Interviewer: The target is HicA, the toxin of a Paenibacillus toxin-antitoxin system: MSKQMSEHEAFELEKLDIERLVEQGYRICSVREHLEGAHVTWAHPDFPGENVEQHVGTASGRKWFSHILIRQLQEQRSA

The starting antibody Fv, numbered sequentially along its heavy (HC) and light (LC) chains, is: VH: QVQLVQSGAEVKKPGSSVKVSCKVSGGTFGDYTINWVRQAPGQGLEWMGRISAKKGKTNYAQKFQGRVTITADESTSTAYMELSSLRSEDTAVYYCARSVKGFSLDIWGQGTMVTVSS VL: DIQMTQSPSSLSASVGDRVTITCQASQDIRTFLNWYQHKPGKAPNLLISDATTLQTGVPSRFSGSGSGTHFTFTISSLQPEDIATYYCQHSLDIRSSTFGQGTKLEIK

Co-folded model of the target and the binder:
Amino acid sequence: MSKQMSEHEAFELEKLDIERLVEQGYRICSVREHLEGAHVTWAHPDFPGENVEQHVGTASGRKWFSHILIRQLQEQRSA
Amino acid sequence: QVQLVQSGAEVKKPGSSVKVSCKVSGGTFGDYTINWVRQAPGQGLEWMGRISAKKGKTNYAQKFQGRVTITADESTSTAYMELSSLRSEDTAVYYCARSVKGFSLDIWGQGTMVTVSS
Amino acid sequence: DIQMTQSPSSLSASVGDRVTITCQASQDIRTFLNWYQHKPGKAPNLLISDATTLQTGVPSRFSGSGSGTHFTFTISSLQPEDIATYYCQHSLDIRSSTFGQGTKLEIK
């Protein structure tokens, strides 16, 4: 059994970080996935070049940013 | 290869304004955020504000809100910081700096000494 | 607003010593913290970004660690050219940024 508290703590920190980036207006511009997690690049439309890199290692964290990405793509397709 | 070159030293009277320029050579000016940081004699570094060179979006430190105006001119690749209602405690070296990747300040201008005295 | 508090305010150490400077944030800033070296008469110099990422050309004796509210900057073996004031800076909030008050390092 892995340590439930440390995995949950890791997810909560990842979720908080994602929510802060979204609140400040960042958008996901790329994702690079590998076996140990994902590298997510966030860009801000008002501040070009101020990209933020985030490593998301938990399964729940990856599900969380995927939710955000789907919402972003749906926004781009709305007419 | 990116360089930030600032305008020269200024001596100002209390109540007046100062406008410092920061010309960027090299790179692509529109991709940069230009920040302004000052240091008064014997004091630490103090962030004043920033501007997105392309978008013109600004953020100002609360302490300077209402007194500072930061602008950018893409055609000349130059950012400006204007500080109004000057006081003697505004005597400082003023730096411009480029930020990238989460607002880390990786390239700095040489600094501009502004002295406010009666 | 996020406050950054550095410790110590000044310190004196010998060449070859391990030097440790800390920075505490008033709220959780994850890893959005930078370290700068500032020598008199020169512009500040970025040493470490994102809490741990050493900038190109910066000697490997410099390192950073930490996340959340407590951060550490270390010089593993102090050199004479490391005389400077060191600053941390948070970069979490796009609307504002704050420097620590600085740590003046002298060699003795």

Designer: All structures and binding changes here are computed predictions, not laboratory measurements.

Interviewer: Is HC Lys57→Ile predicted to make this antibody a better binder?

Designer: This CDR-H2 lysine rests against the target's loop residues Asp46 and Phe47. The mutant is predicted to bind worse, so the parent sequence stays. No reliable pose emerges, though losing a positive charge beside an aspartate may contribute.

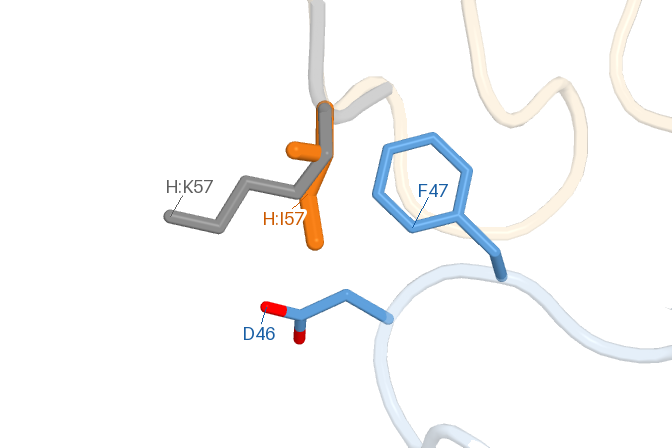
HC Lys57→Ile overlaid on the parent pose near target Asp46 and Phe47, with the old side chain gray, the new one orange and target residues blue. These views use one predicted model apiece and draw its polar contacts as dashes; some don't hold up in repeat predictions, and the text doesn't count them.

Interviewer: Any expected binding benefit from LC Phe32→Arg?

Designer: The phenylalanine, in CDR-L1, touches target Val52. Yes, there is a large predicted benefit, and this becomes the parent sequence. The arginine forms a salt bridge with Asp17 on the target's helix, which probably outweighs the lost hydrophobic contact.

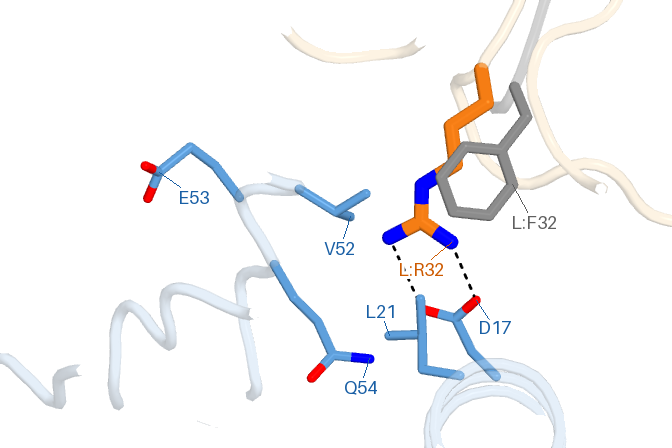
LC Phe32→Arg with target Asp17, Leu21 and Val52.

Interviewer: Explain what HC Thr33→Leu/HC Ser52→Lys/LC Arg30→Pro does to modelled binding.

Designer: HC Thr33 touches target Phe47 and Glu50. HC Ser52 also meets Phe47 and hydrogen-bonds to the target's Asp46 backbone, while LC Arg30 lies against target Leu13 and pairs with Asp17. The combination greatly impairs predicted binding and leaves the pose uncertain. Crowding around Phe47 or the missing charge could be responsible.

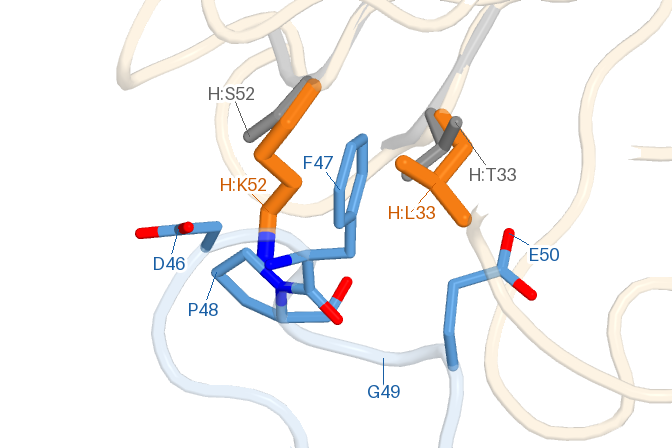
HC Thr33→Leu/HC Ser52→Lys overlaid on the parent pose near target Asp46, Phe47 and Glu50.

Interviewer: After LC Asp93→Glu/Ile94→Gly/Arg95→Tyr, is the antibody predicted to bind more or less avidly?

Designer: In CDR-L3, Asp93 only grazes target Gln24. LC Ile94 bonds to that glutamine through its backbone and nestles against it, target His44 and Phe47, while LC Arg95 pairs with target Glu23. Far less avidly, the prediction suggests. There is no dependable pose, but glycine would remove hydrophobic bulk and tyrosine a positive charge.

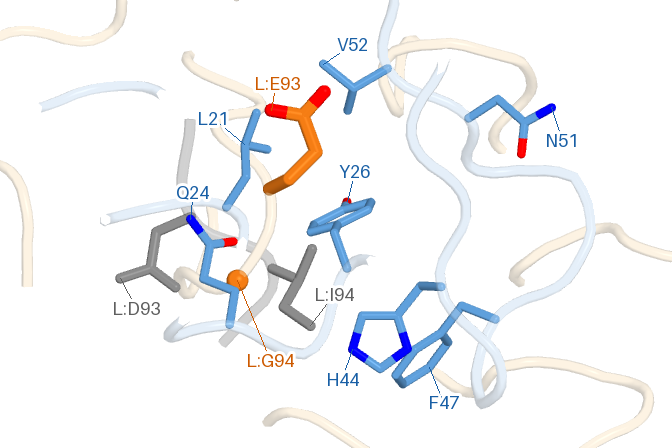
LC Asp93→Glu/Ile94→Gly overlaid on the parent pose near target Gln24, Tyr26, His44 and Phe47.

Interviewer: Is HC Thr33→Asn/Lys57→Ser/Ser99→Asn expected to make a better binder?

Designer: HC Thr33 and Lys57 lie against the target loop around Phe47, and Ser99 in CDR-H3 hydrogen-bonds to target Glu50. No, a much worse one is predicted. Both asparagines bond to Glu50, and the new serine to the target's Asp46 backbone. However, HC Lys101, Gly102 and Phe103 lose their backbone hydrogen bonds to target Gly49, Asn51 and Glu50, respectively. The new bonds apparently cannot compensate.

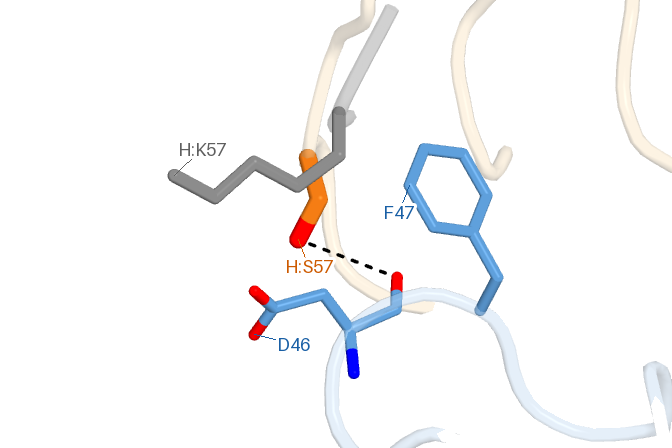
HC Lys57→Ser with target Asp46 and Phe47.

Interviewer: Is there any benefit from HC Tyr32→Ser?

Designer: This CDR-H1 tyrosine has no consistent contact with the target. Replacing it is a major predicted liability. Serine makes no lasting contact either, so contacts don't explain the result. The ring may support the antibody's own loops.

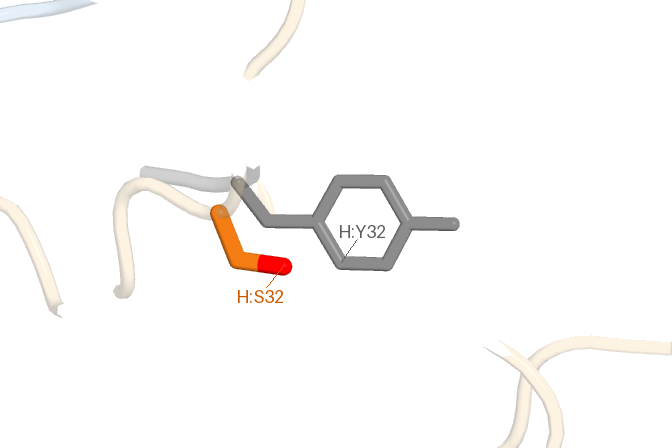
HC Tyr32→Ser, with no target residue near enough to draw.

Interviewer: What does HC Ser99→Thr do to computed binding?

Designer: It replaces the serine that hydrogen-bonds to target Glu50, and it sharply impairs modelled binding. Threonine merely presses against Glu50, and CDR-H3 loses its backbone bonds to target Gly49 and Asn51. The extra methyl may displace the loop in this parent sequence.

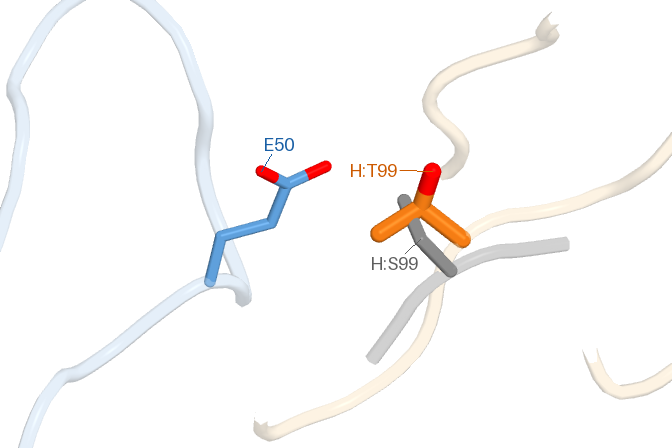
HC Ser99→Thr with target Glu50.

Interviewer: With HC Ser99→Gly/LC Leu92→Ala/LC Arg95→Val, is predicted binding more or less avid?

Designer: HC Ser99 and LC Arg95 engage target Glu50 and Glu23. LC Leu92 leans on target Arg20, and its backbone bonds to target Gln24. Computed binding is far less avid, without a trustworthy pose. Three contacting side chains shrink together, so none can be singled out.

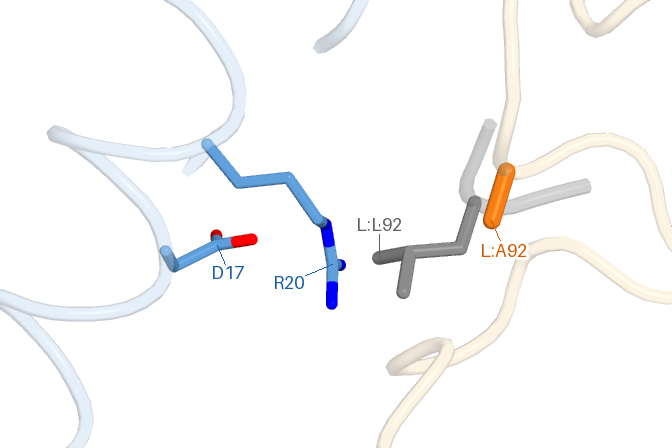
LC Leu92→Ala with target Asp17 and Arg20.

Interviewer: Is HC Val100→Asn/LC Arg32→Phe/LC Arg95→Asp expected to improve the binder?

Designer: The valine just brushes target Gly49 and Glu50, and the arginines pair with target Asp17 and Glu23. No, it is predicted to be worse. HC Asn100 gains a backbone bond to Glu50 and LC Phe32 returns to target Val52, but both salt bridges vanish, which likely costs more.

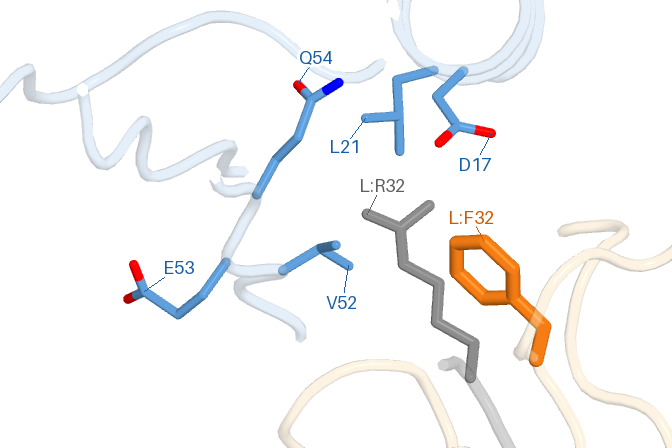
LC Arg32→Phe with target Asp17, Leu21 and Val52.

Interviewer: Any gain from HC Lys57→Ile/HC Phe103→Tyr/LC Ile94→Val?

Designer: HC Lys57 touches target Asp46 and Phe47, the HC Phe103 backbone bonds to target Glu50, and LC Ile94 sits among target Gln24, His44 and Phe47. None; the set is a severe predicted liability, and its pose is unresolved. The first substitution is unfavorable alone, and the others may add to the damage.

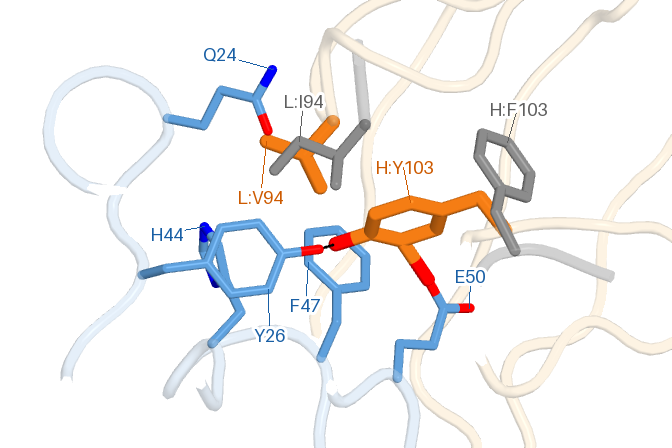
HC Phe103→Tyr/LC Ile94→Val with target Gln24, His44, Phe47 and Glu50.

Interviewer: Explain the effect of HC Ser99→Lys.

Designer: Again the serine bonded to target Glu50 is replaced, and predicted binding is greatly impaired. Lysine does form a salt bridge with Glu50, but CDR-H3 loses its backbone bonds to target Gly49, Glu50 and Asn51. The long side chain probably pushes the loops apart despite the matching charge.

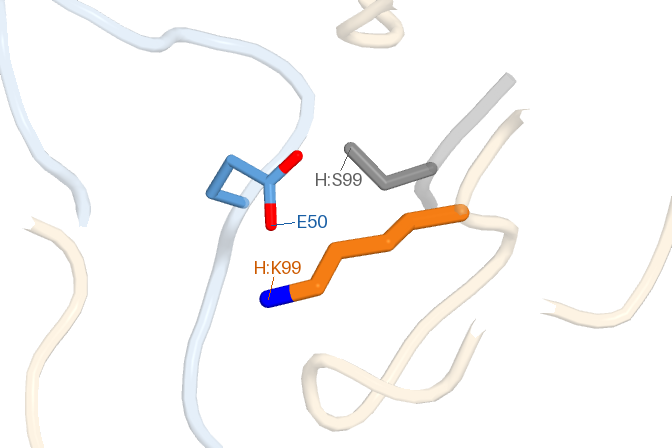
HC Ser99→Lys with target Glu50.

Interviewer: After HC Lys55→Ile/HC Ser99→Thr/LC Ser91→Phe, is it predicted to bind more or less avidly?

Designer: Lys55 in CDR-H2 lies on target Asp46 and Pro48, HC Ser99 bonds to target Glu50, and Ser91 in CDR-L3 has no regular target contact. More avidly, by prediction, and all three substitutions enter the parent sequence. HC Ile55 keeps the same partners, HC Thr99 rests on Glu50, and LC Phe91 makes no steady contact. LC Arg32 and Asp93 gain packing against target Val52 and Gln24, although CDR-H3 gives up some backbone bonds and LC Arg30 its salt bridge. Since the threonine is harmful alone, one or both of its companions presumably compensate.

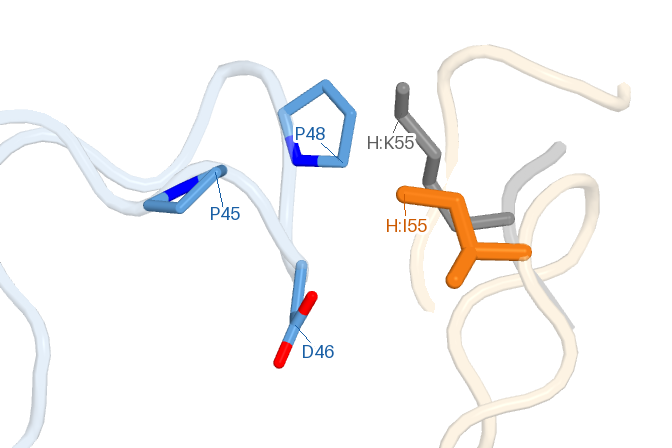
HC Lys55→Ile with target Pro45, Asp46 and Pro48.

Interviewer: Is HC Ile55→Thr expected to make it a better binder?

Designer: The isoleucine covers target Asp46 and Pro48. No, predicted binding is about the same, so isoleucine stays. Threonine keeps that packing and bonds to the Asp46 backbone, while HC Ser52 loses its own bond there. These and other contact changes seem to cancel out.

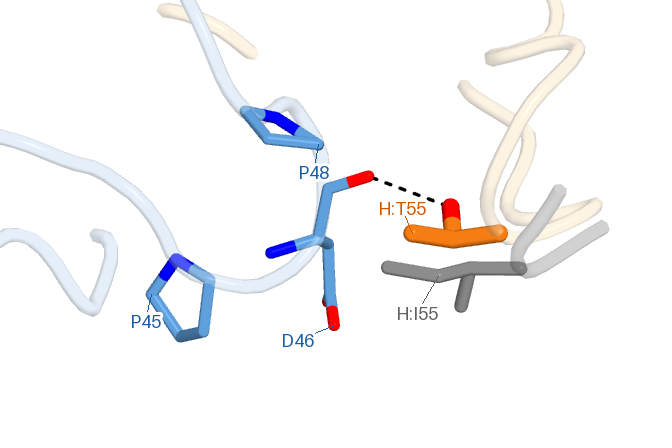
HC Ile55→Thr with target Pro45, Asp46 and Pro48.

Interviewer: Any computed binding benefit from LC Arg95→Ile?

Designer: The arginine forms a salt bridge with target Glu23. None; the substitution is a predicted liability. Isoleucine finds no stable partner on the target, suggesting that the charge pair matters.

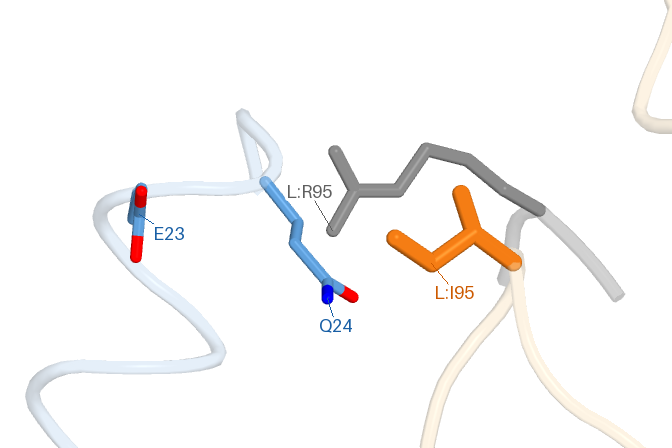
LC Arg95→Ile with target Glu23 and Gln24.

Interviewer: What does LC Ile94→Pro do to modelled binding?

Designer: In this parent sequence the isoleucine contacts target Gln24, Tyr26, His44 and Phe47, with a backbone bond to Gln24. Proline severely impairs computed binding, and no credible pose remains. Its ring removes the backbone NH and restricts the loop, which could spoil both bonding and packing.

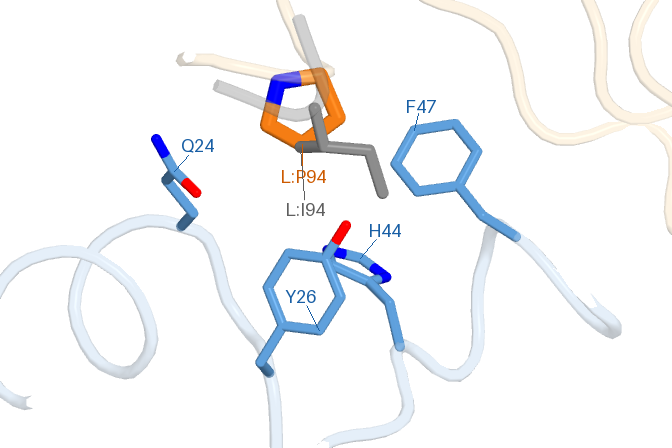
LC Ile94→Pro with target Gln24, Tyr26, His44 and Phe47.

Interviewer: After HC Ile55→Tyr, is the target expected to be bound more or less avidly?

Designer: This is the isoleucine on target Asp46 and Pro48 again. Much less avidly, according to the prediction. Tyrosine touches the same residues, while HC Gly102 loses its backbone bond to target Asn51. The HC Ile55→Thr mutant loses that bond harmlessly, so contacts don't explain the drop. The broad, rigid ring may fit poorly.

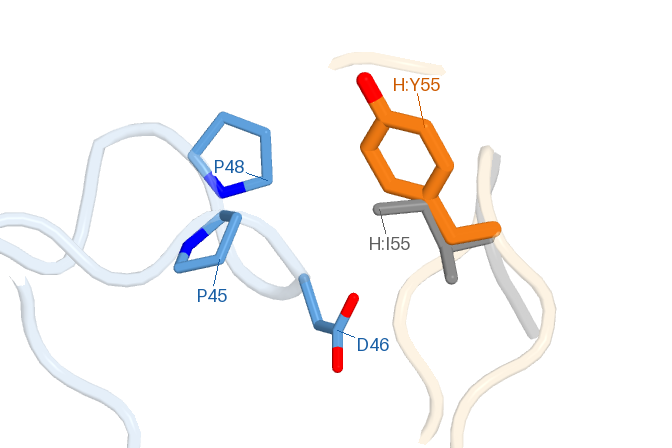
HC Ile55→Tyr with target Pro45, Asp46 and Pro48.

Interviewer: Which design is best overall?

Designer: The one carrying HC Lys55→Ile/HC Ser99→Thr/LC Phe32→Arg/LC Ser91→Phe. It is predicted to bind far better than the start, with moderate confidence in its interface. Its sequence is: VH: QVQLVQSGAEVKKPGSSVKVSCKVSGGTFGDYTINWVRQAPGQGLEWMGRISAKIGKTNYAQKFQGRVTITADESTSTAYMELSSLRSEDTAVYYCARTVKGFSLDIWGQGTMVTVSS VL: DIQMTQSPSSLSASVGDRVTITCQASQDIRTRLNWYQHKPGKAPNLLISDATTLQTGVPSRFSGSGSGTHFTFTISSLQPEDIATYYCQHFLDIRSSTFGQGTKLEIK

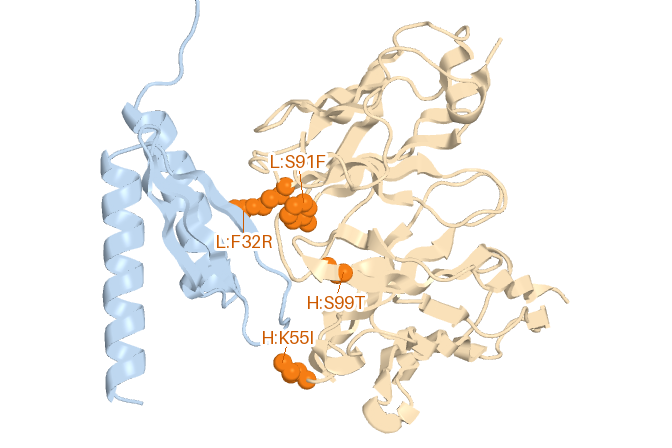
The final complex, with the target pale blue, the binder pale orange and side chains that differ from the start as orange spheres.

Interviewer: What does this target want from a binder?

Designer: The predictions favor positive charges facing its acidic helix, with LC Arg32 at target Asp17 and LC Arg95 at target Glu23. They also favor hydrophobic LC Ile94 against target Tyr26, His44 and Phe47, as every mutant replacing it fares far worse. HC Thr33, Arg50, Ser52 and Lys57 surround the same phenylalanine.

Near target Glu50 the predictions prefer a small hydroxyl-bearing residue at HC position 99: serine, or threonine when accompanied by HC Ile55 and LC Phe91. HC position 55 accepts isoleucine or threonine. The predictions argue against tyrosine there, serine at HC 32, isoleucine at HC 57, lysine at HC 99, proline at LC 94, and giving up the arginine's charge at LC 95.